The site on the bacterial ribonuclease VapC poses a mixed chemical problem. Leucine, isoleucine and phenylalanine side chains form a hydrophobic patch beside a polar loop of asparagines and serine, so a binder has to cover a greasy surface while accommodating nearby groups that would otherwise hydrogen-bond to water. Nothing here was measured experimentally: all structures and effects on binding are computational predictions.

Target sequence: MSYLLDTNVCIKLLNNSNLAVTHRLALQQPGEIYLCTVVQFELYYGAYRSSQIESNLAILKRFFQQFAILHFSEKSAAIAGQIRAQLSALGTPIGPYDLQIAAIALANNLVLVTHNTTEFSRVPNLQIEDWEL

Starting minibinder, 86 residues: MNLEELKKKAKSKNFRLNFLLFVLAVISPIETDEQKEIFDFLIKLFAEELGIEDVEEFKKFVLENRKKGVDADEFIDLLVEFVEKQ

The predicted pose of the binder on its target:
């Protein structure tokens, strides 16, 4: 199984705020876990808003070096557009950044690791794991 | 373990990721019981990874340097010295 981490999972790792997530990550084999550029964007935003910009940027750059990074590709864009249309028709939209993360996971046949299972469960065919359980 | 052996282990992405998390745990505030449990887990993990037999001595070393308020680079330098003396 190969995994894509959402932004909040990355925050919990970096802040040492959830033992189960840290344990699970420490046991995974190299190359089984991905980040995406949308998650990078959200983490960079957090760093640039912080009281310790340079320190947090240095931490993020070291953190990102440990993962293969997936981009929001044309395939992901097509999947995101389809899902957005479907969810809008149902009146159950999800956040635009969460939509992009979900589309990247679908485009690459990855399991999304998230604790926000309520929102992401709206995405058809998305495989989800919650490492906080 | 010496510096050459540590550099060889540091070529592994898994080692580097876990090491980053360890250094962050050392230099960051511990405010919750869960942060304390993560800290203890990472100390045990790195005692094993670095071939340290006396885990309590290692924990004492980590706690003393944390109390001094060392930054990441200072801690890494002191850790290399500690490992080389093992």
């Amino acid at each position: 199984m190969s995994y894509l981490l959402d932004t909040n999972v990355c925050i919990k790792l970096l802040n040492n705020s959830n033992l189960a997530v840290t344990h699970r990550l420490a046991l995974q084999q190299p190359g089984e876990i991905y980040l995406c550029t949308v998650v990078q964007f959200e983490l960079y935003y957090g760093a640039y808003r912080s009281s310790q910009i340079e320190s947090n940027l240095a931490i993020l750059k070291r953190f990102f070096q440990q993962f293969a990074i997936l981009h929001f590709s044309e395939k992901s864009a097509a999947i995101a557009g389809q899902i957005r249309a479907q969810l809008s028709a149902l009146g159950t939209p999800i956040g635009p950044y969460d939509l992009q993360i979900a589309a990247i996971a679908l485009a690459n046949n990855l399991v999304l690791v998230t604790h926000n299972t309520t929102e992401f469960s709206r995405v058809p065919n998305l495989q989800i794991e919650d490492w906080e359980l | 373990m010496n510096l050459e052996e540590l550099k060889k282990k540091a070529k592994s992405k898994n080692f580097r990721l876990n090491f980053l998390l360890f250094v962050l745990a050392v230099i960051s505030p511990i405010e919750t019981d869960e942060q304390k449990e993560i800290f203890d887990f990472l100390i045990k993990l790195f005692a094993e990874e670095l071939g340290i037999e006396d885990v309590e001595e290692f924990k004492k070393f980590v706690l003393e340097n944390r109390k001094k308020g060392v930054d990441a680079d200072e801690f890494i330098d002191l850790l290399v010295e500690f490992v080389e003396k093992q």

The binder met the site with two helices. On helix 2, L17, L20, L21 and L24 lay against the hydrophobic patch, and R16 hydrogen-bonded to target Q66. On helix 3, E34, Q35, I38 and F41 followed the target's polar loop and the helix after it. Each variant was made from the best design at that point, called the parent, and ranked against it.

## Variant 1: L17M

Binder L17, on helix 2, rested against target L25, F63, Q66 and F67. With methionine in its place, the design ranked far lower. M17 kept target L25 and reached P30 but left Q66 and both phenylalanines. The binder's R16 also lost its hydrogen bond, and L24 came off target I59. Branched leucine probably seats the helix in a way that the longer, more flexible methionine cannot.

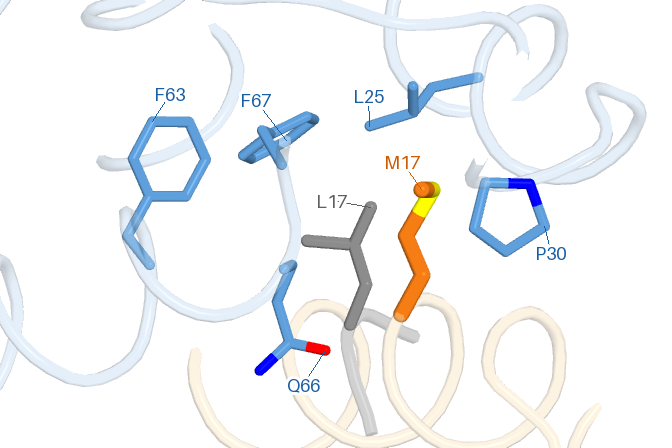
L17M beside target L25, P30, F63, Q66 and F67, with the old side chain gray, the new one orange and target residues blue. Here and below, any dashes link polar atoms that lie close in one sampled model; the text follows the consensus of the predictions, so the two can differ.

## Variant 2: L17F+L21F

Two helix 2 leucines became phenylalanines: L17, on the patch around target F63, and L21, which touched target L13. The pair ranked far lower than the parent. F17 contacted target P30, I33 and F67, F21 contacted L13 and L25, and the hydrogen bond to target Q66 disappeared. The rings may be too bulky for the original fit, although their separate effects are unknown.

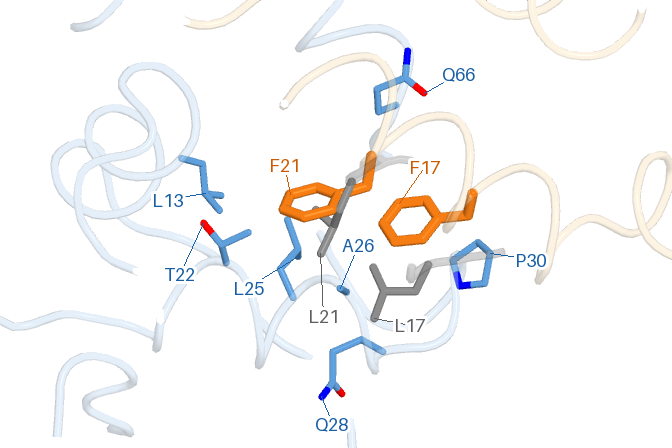
L17F+L21F, with the old binder laid onto the new pose, near target L13, L25, P30 and Q66.

## Variant 3: L17Q+L21R

The same two leucines, which between them covered target L13, L25, F63, Q66 and F67, became glutamine and arginine. This variant ranked far lower, and its position on the target could not be modelled reliably. A plausible cause is the cost of stripping water from an amide and a charged group to set them against a largely nonpolar surface.

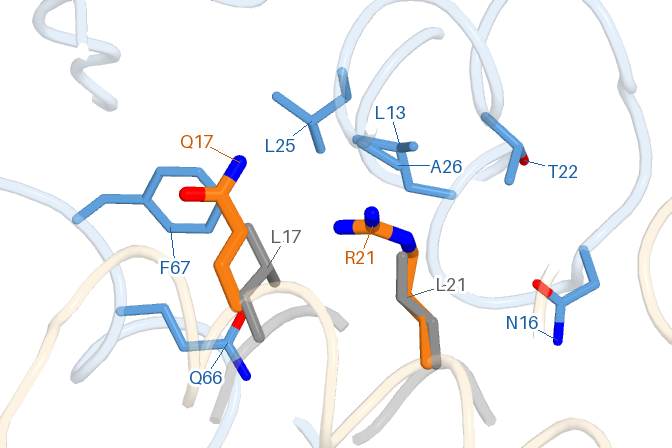
L17Q+L21R, shown with target residues including L13, L25, Q66 and F67.

## Variant 4: N14K

Earlier in helix 2, binder N14 leaned on target P30. The lysine substitution ranked higher and became the parent. K14 lay against target L27 instead, perhaps because its long aliphatic stem could reach the leucine while leaving the charge in water. That exchange of contacts offers only a weak explanation for the gain.

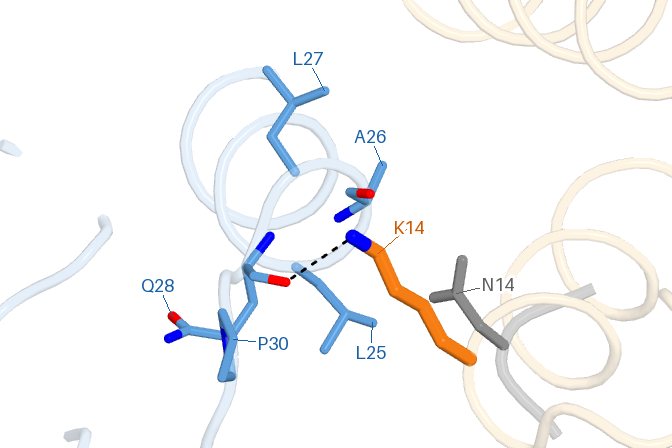
N14K next to target L25, A26, L27, Q28 and P30.

## Variant 5: I38V

In this parent, I38 on helix 3 touched target N16, N18, L19 and T22. Trimming it to valine gave a higher-ranking design, which was carried forward with N14K. V38 kept all those partners. Binder Q35 gained contact with target S17 and binder F41 with target L19, while E34 stopped packing against that leucine. Removing one carbon while keeping the branched shape may have let the helix settle more comfortably against the loop.

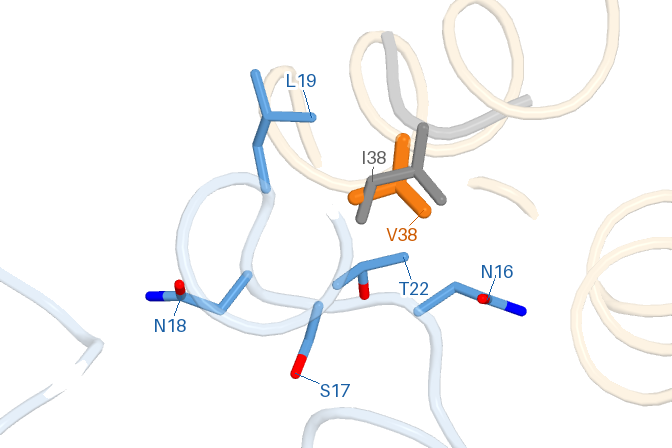
I38V among target N16, S17, N18, L19 and T22.

## Variant 6: K14Q

Binder K14 now only grazed target A26, L27 and Q28. Replacing it with glutamine left the ranking essentially unchanged, and the parent was kept. Q14 hydrogen-bonded to the backbone of target L25, and binder N18 to that of target A26. Such bonds may bring little net benefit when they merely replace bonds to water.

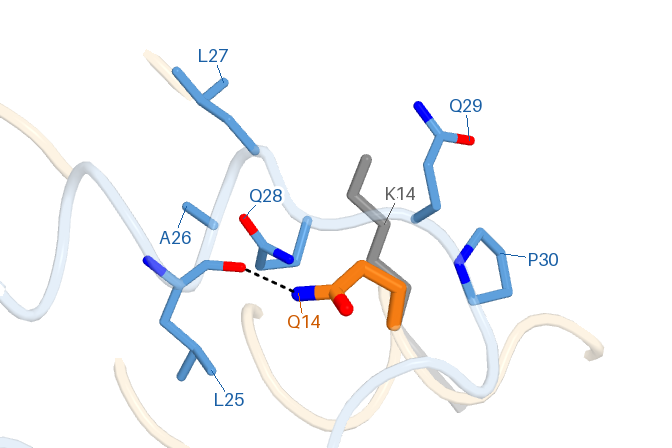
K14Q along the target stretch from L25 to P30.

## Variant 7: K13I+L42I

Isoleucine replaced both K13 on helix 2, which lay against target Q66, and L42 on helix 3, which skimmed target N16 and T22. The result ranked far lower. I13 contacted target P30 and I42 met T22, but binder L17 lost target F63 and Q66, and R16 lost its hydrogen bond. New contacts elsewhere apparently could not repay the disturbance around L17. Neither substitution was tried alone.

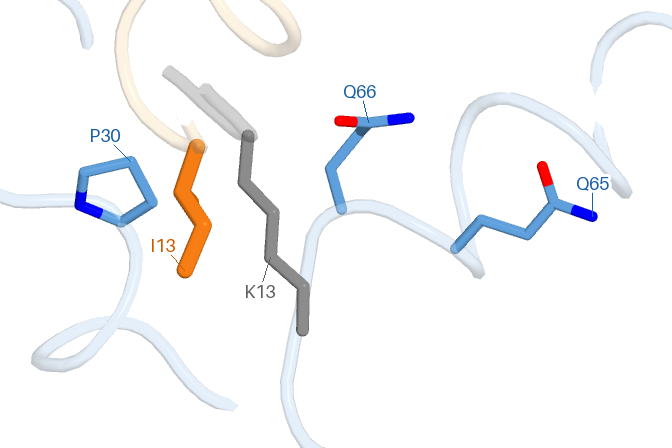
K13I with target P30, Q65 and Q66.

## Variant 8: N18M+Q35N

Binder N18, on helix 2 against target A26, became methionine. Binder Q35, on helix 3, which hydrogen-bonded to the backbone of target N15 and touched S17, became asparagine. The variant ranked about level with the parent and was not adopted. M18 covered target L25 as well as A26, whereas the shorter N35 scarcely reached the target, and E34 lost its hydrogen bond to the target L19 backbone. A gain on one helix may have offset a loss on the other.

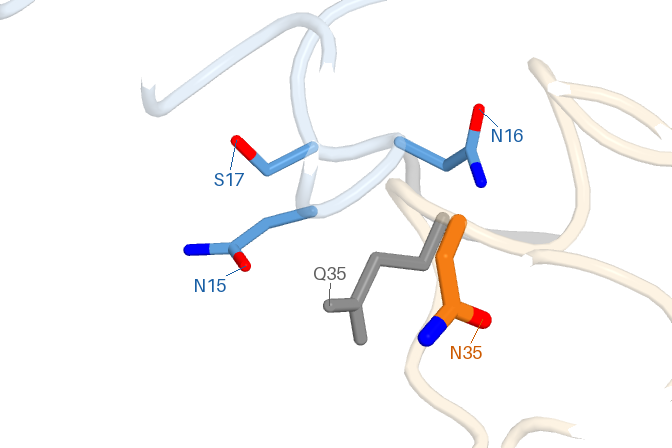
Q35N near target N15, N16 and S17.

## Variant 9: E48K

This substitution reversed the charge of binder E48, a helix 3 residue with no lasting target contact. The ranking stayed about the same, so the parent remained. K48 did not engage the target either, which suggests that the charge here matters little to the interface.

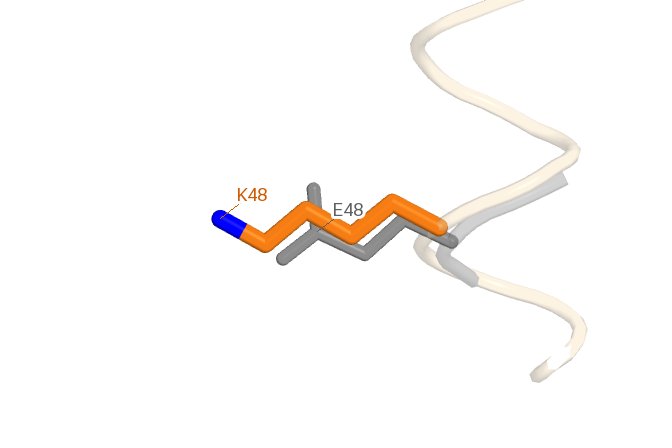
E48K, with no target residue close enough to be drawn.

## Variant 10: F19Y+L24D

On helix 2, F19, which had no consistent target partner, became tyrosine, and L24, which rested on target L14 and I59, became aspartate. Together they ranked far lower. D24 stayed by target I59 and formed a salt bridge with R62, while Y19 made only glancing contact. The binder shifted, with L17 leaving target L25 and F63 and R16 losing Q66. Placing a carboxylate against hydrophobic residues probably cost more than the salt bridge returned, though F19Y may have contributed.

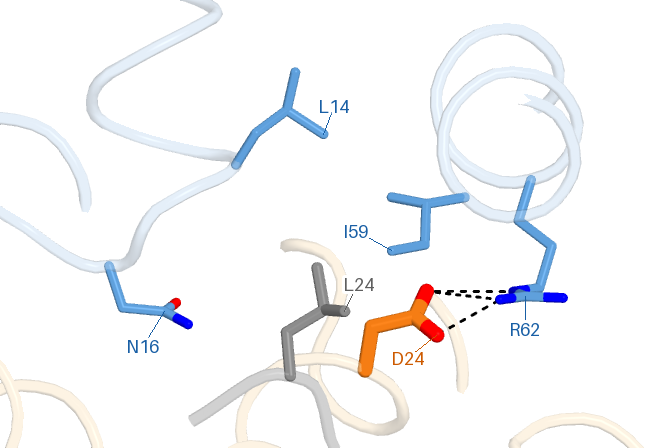
L24D beside target L14, N16, I59 and R62.

## Variant 11: L17Y+E34K

Tyrosine replaced binder L17 on the hydrophobic patch. Lysine replaced E34 on helix 3, which touched target S17 and N18 and hydrogen-bonded to the backbone of L19. This combination ranked far lower than the parent. Y17 retained only target L25 and F67, K34 just brushed the loop, and the bond from R16 to target Q66 was gone. Both helices lost contacts, so either substitution could have been costly.

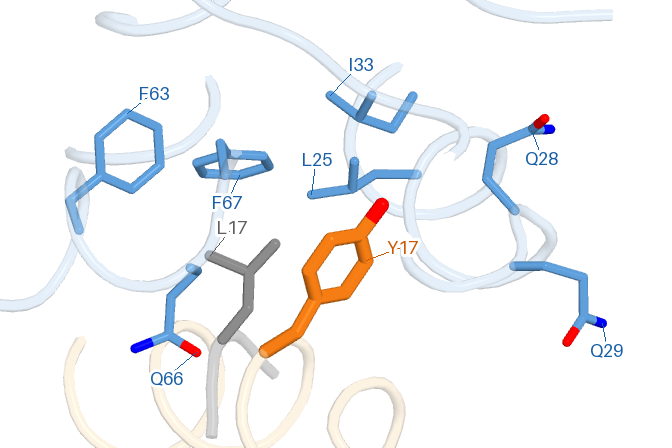
L17Y among target residues including L25, F63, Q66 and F67.

## Variant 12: E34W

Here binder E34 alone was changed, putting tryptophan where glutamate had met target S17, N18 and the L19 backbone. The design ranked far lower. W34 lay against all three residues but made no hydrogen bond, and binder Q35 lost target S17. A carboxylate may suit this spot because target L19 sits at the start of a helix, where exposed backbone NH groups favor negative charge. The bond alone is an incomplete explanation, since variant 8 lost it and held its rank.

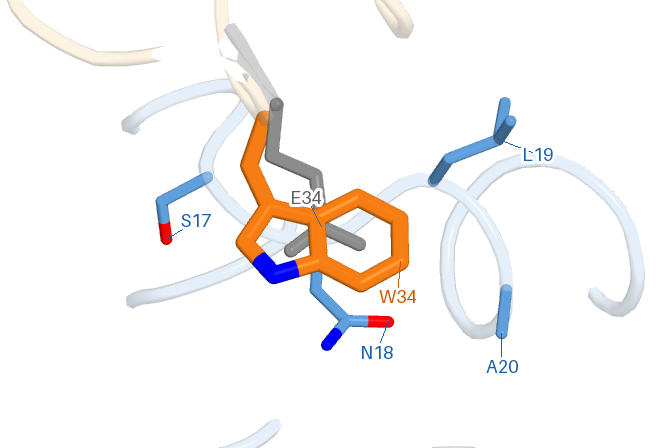
E34W against target S17, N18, L19 and A20.

## Variant 13: N18T+E37D

Binder N18, in contact with target A26, became threonine, while E37 on helix 3, at the fringe of target L19, became aspartate. No real difference in rank emerged, and neither was kept. T18 still touched target A26 and D37 remained marginal, consistent with mild substitutions that preserved both polarity and contacts.

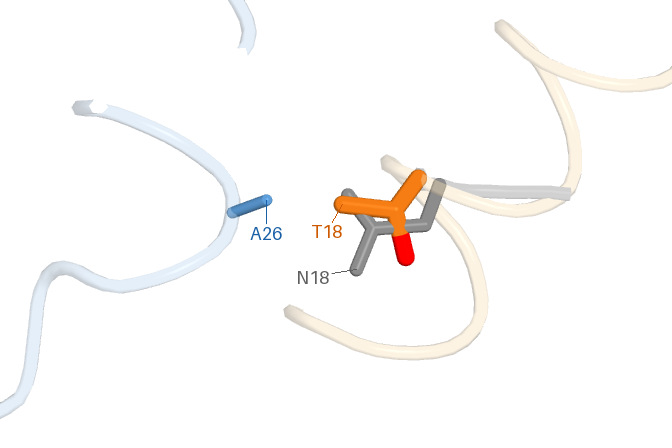
N18T next to target A26.

## Variant 14: A25I+E34K

Isoleucine replaced A25 on helix 2, which lightly touched target N16, and lysine replaced E34 at target S17, N18 and L19. The variant ranked lower. I25 made fuller contact with target N16 and binder E37 met target L19, but K34 hardly engaged the loop and Q35 lost target S17. This fits a preference for negative charge at position 34, although the effect of A25I was not isolated.

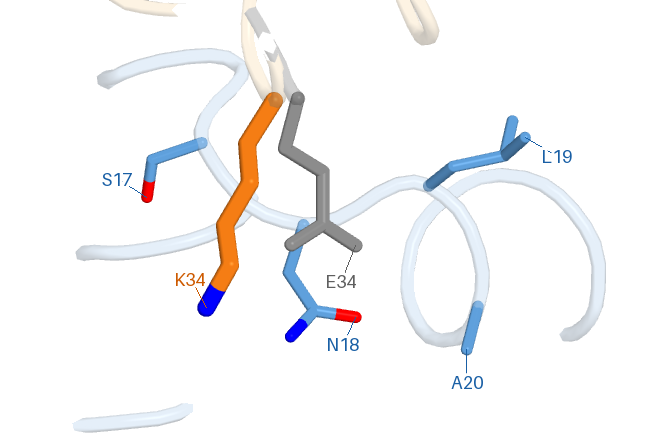
E34K near target S17, N18, L19 and A20.

## Variant 15: K14N

Binder K14, loosely adjoining target A26, L27 and Q28, was returned to the starting asparagine. The two designs ranked about equally, and lysine stayed. N14 recovered its contact with target P30. The earlier advantage of lysine was therefore not evident with V38 present, and the contacts do not show why.

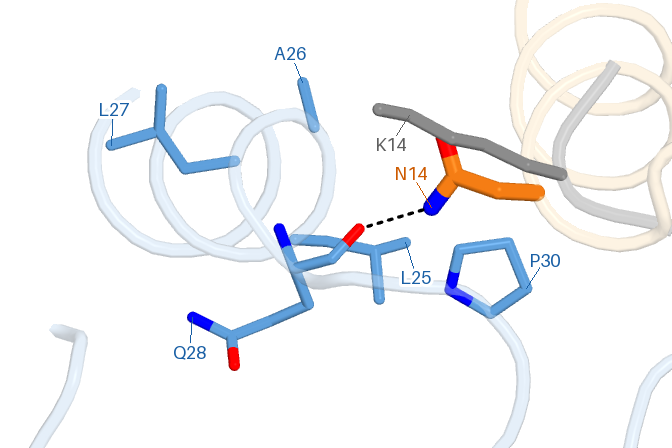
K14N alongside target L25, A26, L27, Q28 and P30.

## Variant 16: Q35R

Arginine took the place of binder Q35, which bonded to the target N15 backbone and touched S17. It ranked on a par with the parent and was not carried forward. R35 preserved that bond and also lay against target N15, while binder E34 lost target N18 and its bond to L19. Position 35 seems able to accommodate polar side chains of different lengths.

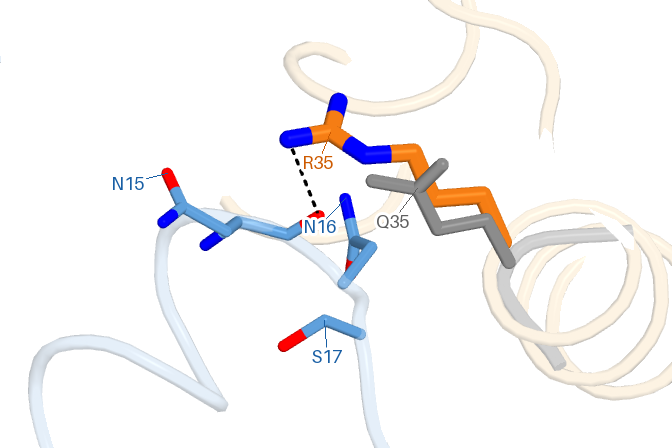
Q35R with target N15, N16 and S17.

## Variant 17: K14N+L21Y

The reversion of the loosely engaged K14 was paired with tyrosine at binder L21, which touched target L13 and hydrogen-bonded through its own backbone to target N16. This design ranked lower. Y21 kept both interactions and added target L25 and F63, while N14 made only faint contact. Because K14N alone was neutral, tyrosine is the likely cause. Its bulk or its hydroxyl may fit poorly here despite the extra contacts.

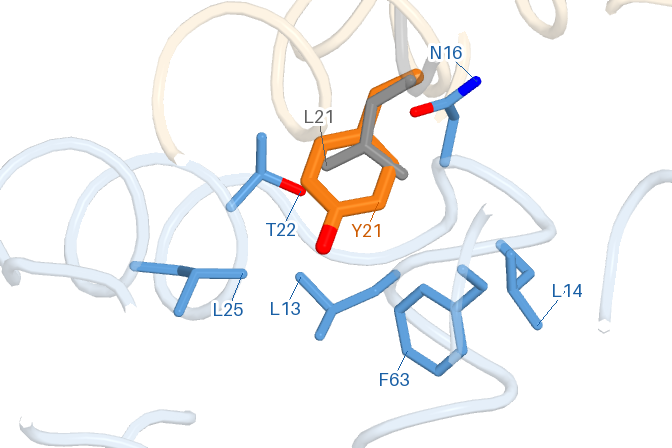
L21Y among target L13, L14, N16, T22, L25 and F63.

## Variant 18: L3K+N18L

On helix 1, L3 had no persistent target contact and became lysine. On helix 2, N18 touched target A26 and became leucine. The pair ranked higher and formed the new parent. L18 covered target L25 and A26, binder L21 gained target L14, and K3 stayed out of the interface. Wider hydrophobic coverage is a plausible reason, but methionine reached the same partners in variant 8 without a net gain, and a contribution from L3K cannot be excluded.

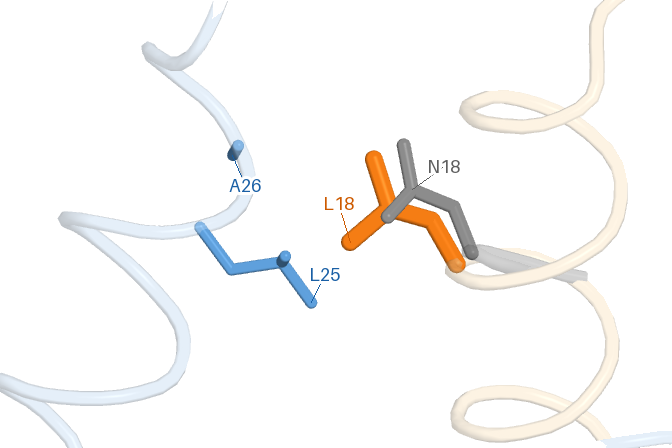
N18L beside target L25 and A26.

## Variant 19: L20I+E34F

Binder L20, on helix 2 against target R62 and F63, became isoleucine, and E34, at target S17, N18 and L19, became phenylalanine. The variant ranked lower and was set aside. I20 kept target R62 but traded F63 for Q66, while F34 only skirted the loop and made no hydrogen bond. The loss could reflect poorer hydrophobic packing, the missing carboxylate, or both.

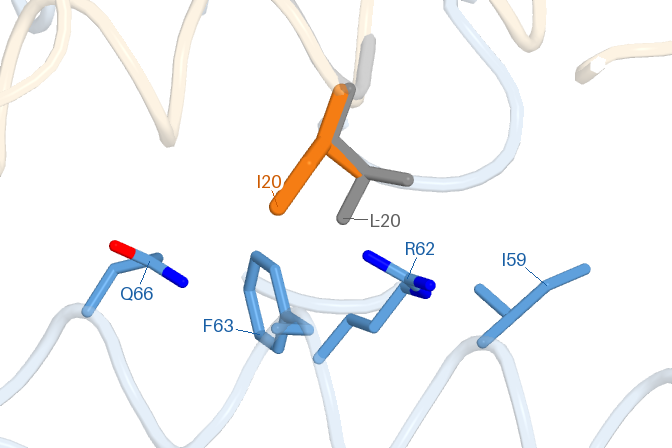
L20I with target I59, R62, F63 and Q66.

## The resulting design

The best design was variant 18, carrying L3K+N14K+N18L+I38V. It ranked far higher than the starting design, and its interface was predicted with confidence.

Final sequence: MNKEELKKKAKSKKFRLLFLLFVLAVISPIETDEQKEVFDFLIKLFAEELGIEDVEEFKKFVLENRKKGVDADEFIDLLVEFVEKQ

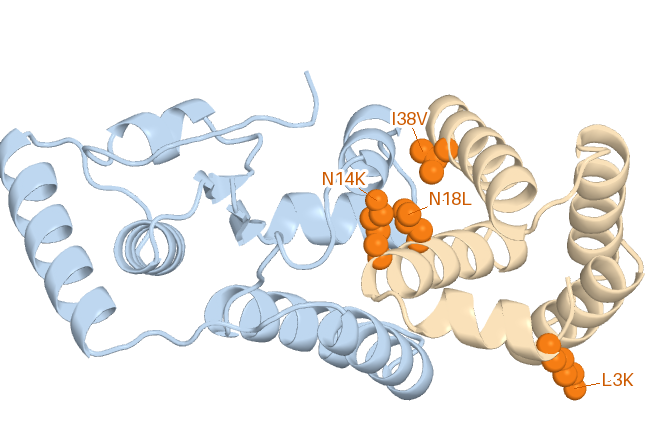
The whole final complex, with the target pale blue, the binder pale orange and side chains that differ from the start as orange spheres.

## What this target wants

The predictions favor a leucine face on binder helix 2. L17, against target L25, F63, Q66 and F67, has the strongest support: every variant that replaced it ranked far lower, even with methionine as the sole change. Leucine was also preferred at 20, 21 and 24, and was part of an improvement at 18, though this evidence came from paired substitutions. The hydrogen bond from binder R16 to target Q66 appears to mark a well-seated helix, since its loss repeatedly accompanied large drops. Binder K13, which touches the same glutamine, is also worth keeping.

On helix 3, the predictions favor glutamate at 34, by the backbone of target L19, and valine over isoleucine at 38. Binder F41 covers target L19, T22, H23 and A26, but no alternative was tried. There is more freedom among polar residues at binder positions 35, 37 and 48, and at 14, where lysine bonded to the backbones of target A26 and Q28 in the final model.

For predicted binding, the changes to avoid are aromatic rings at binder positions 17 and 21, charges within the leucine face, and aromatic or positive residues at 34. An added contact or salt bridge is unlikely to help if it unseats L17 from the target's hydrophobic patch.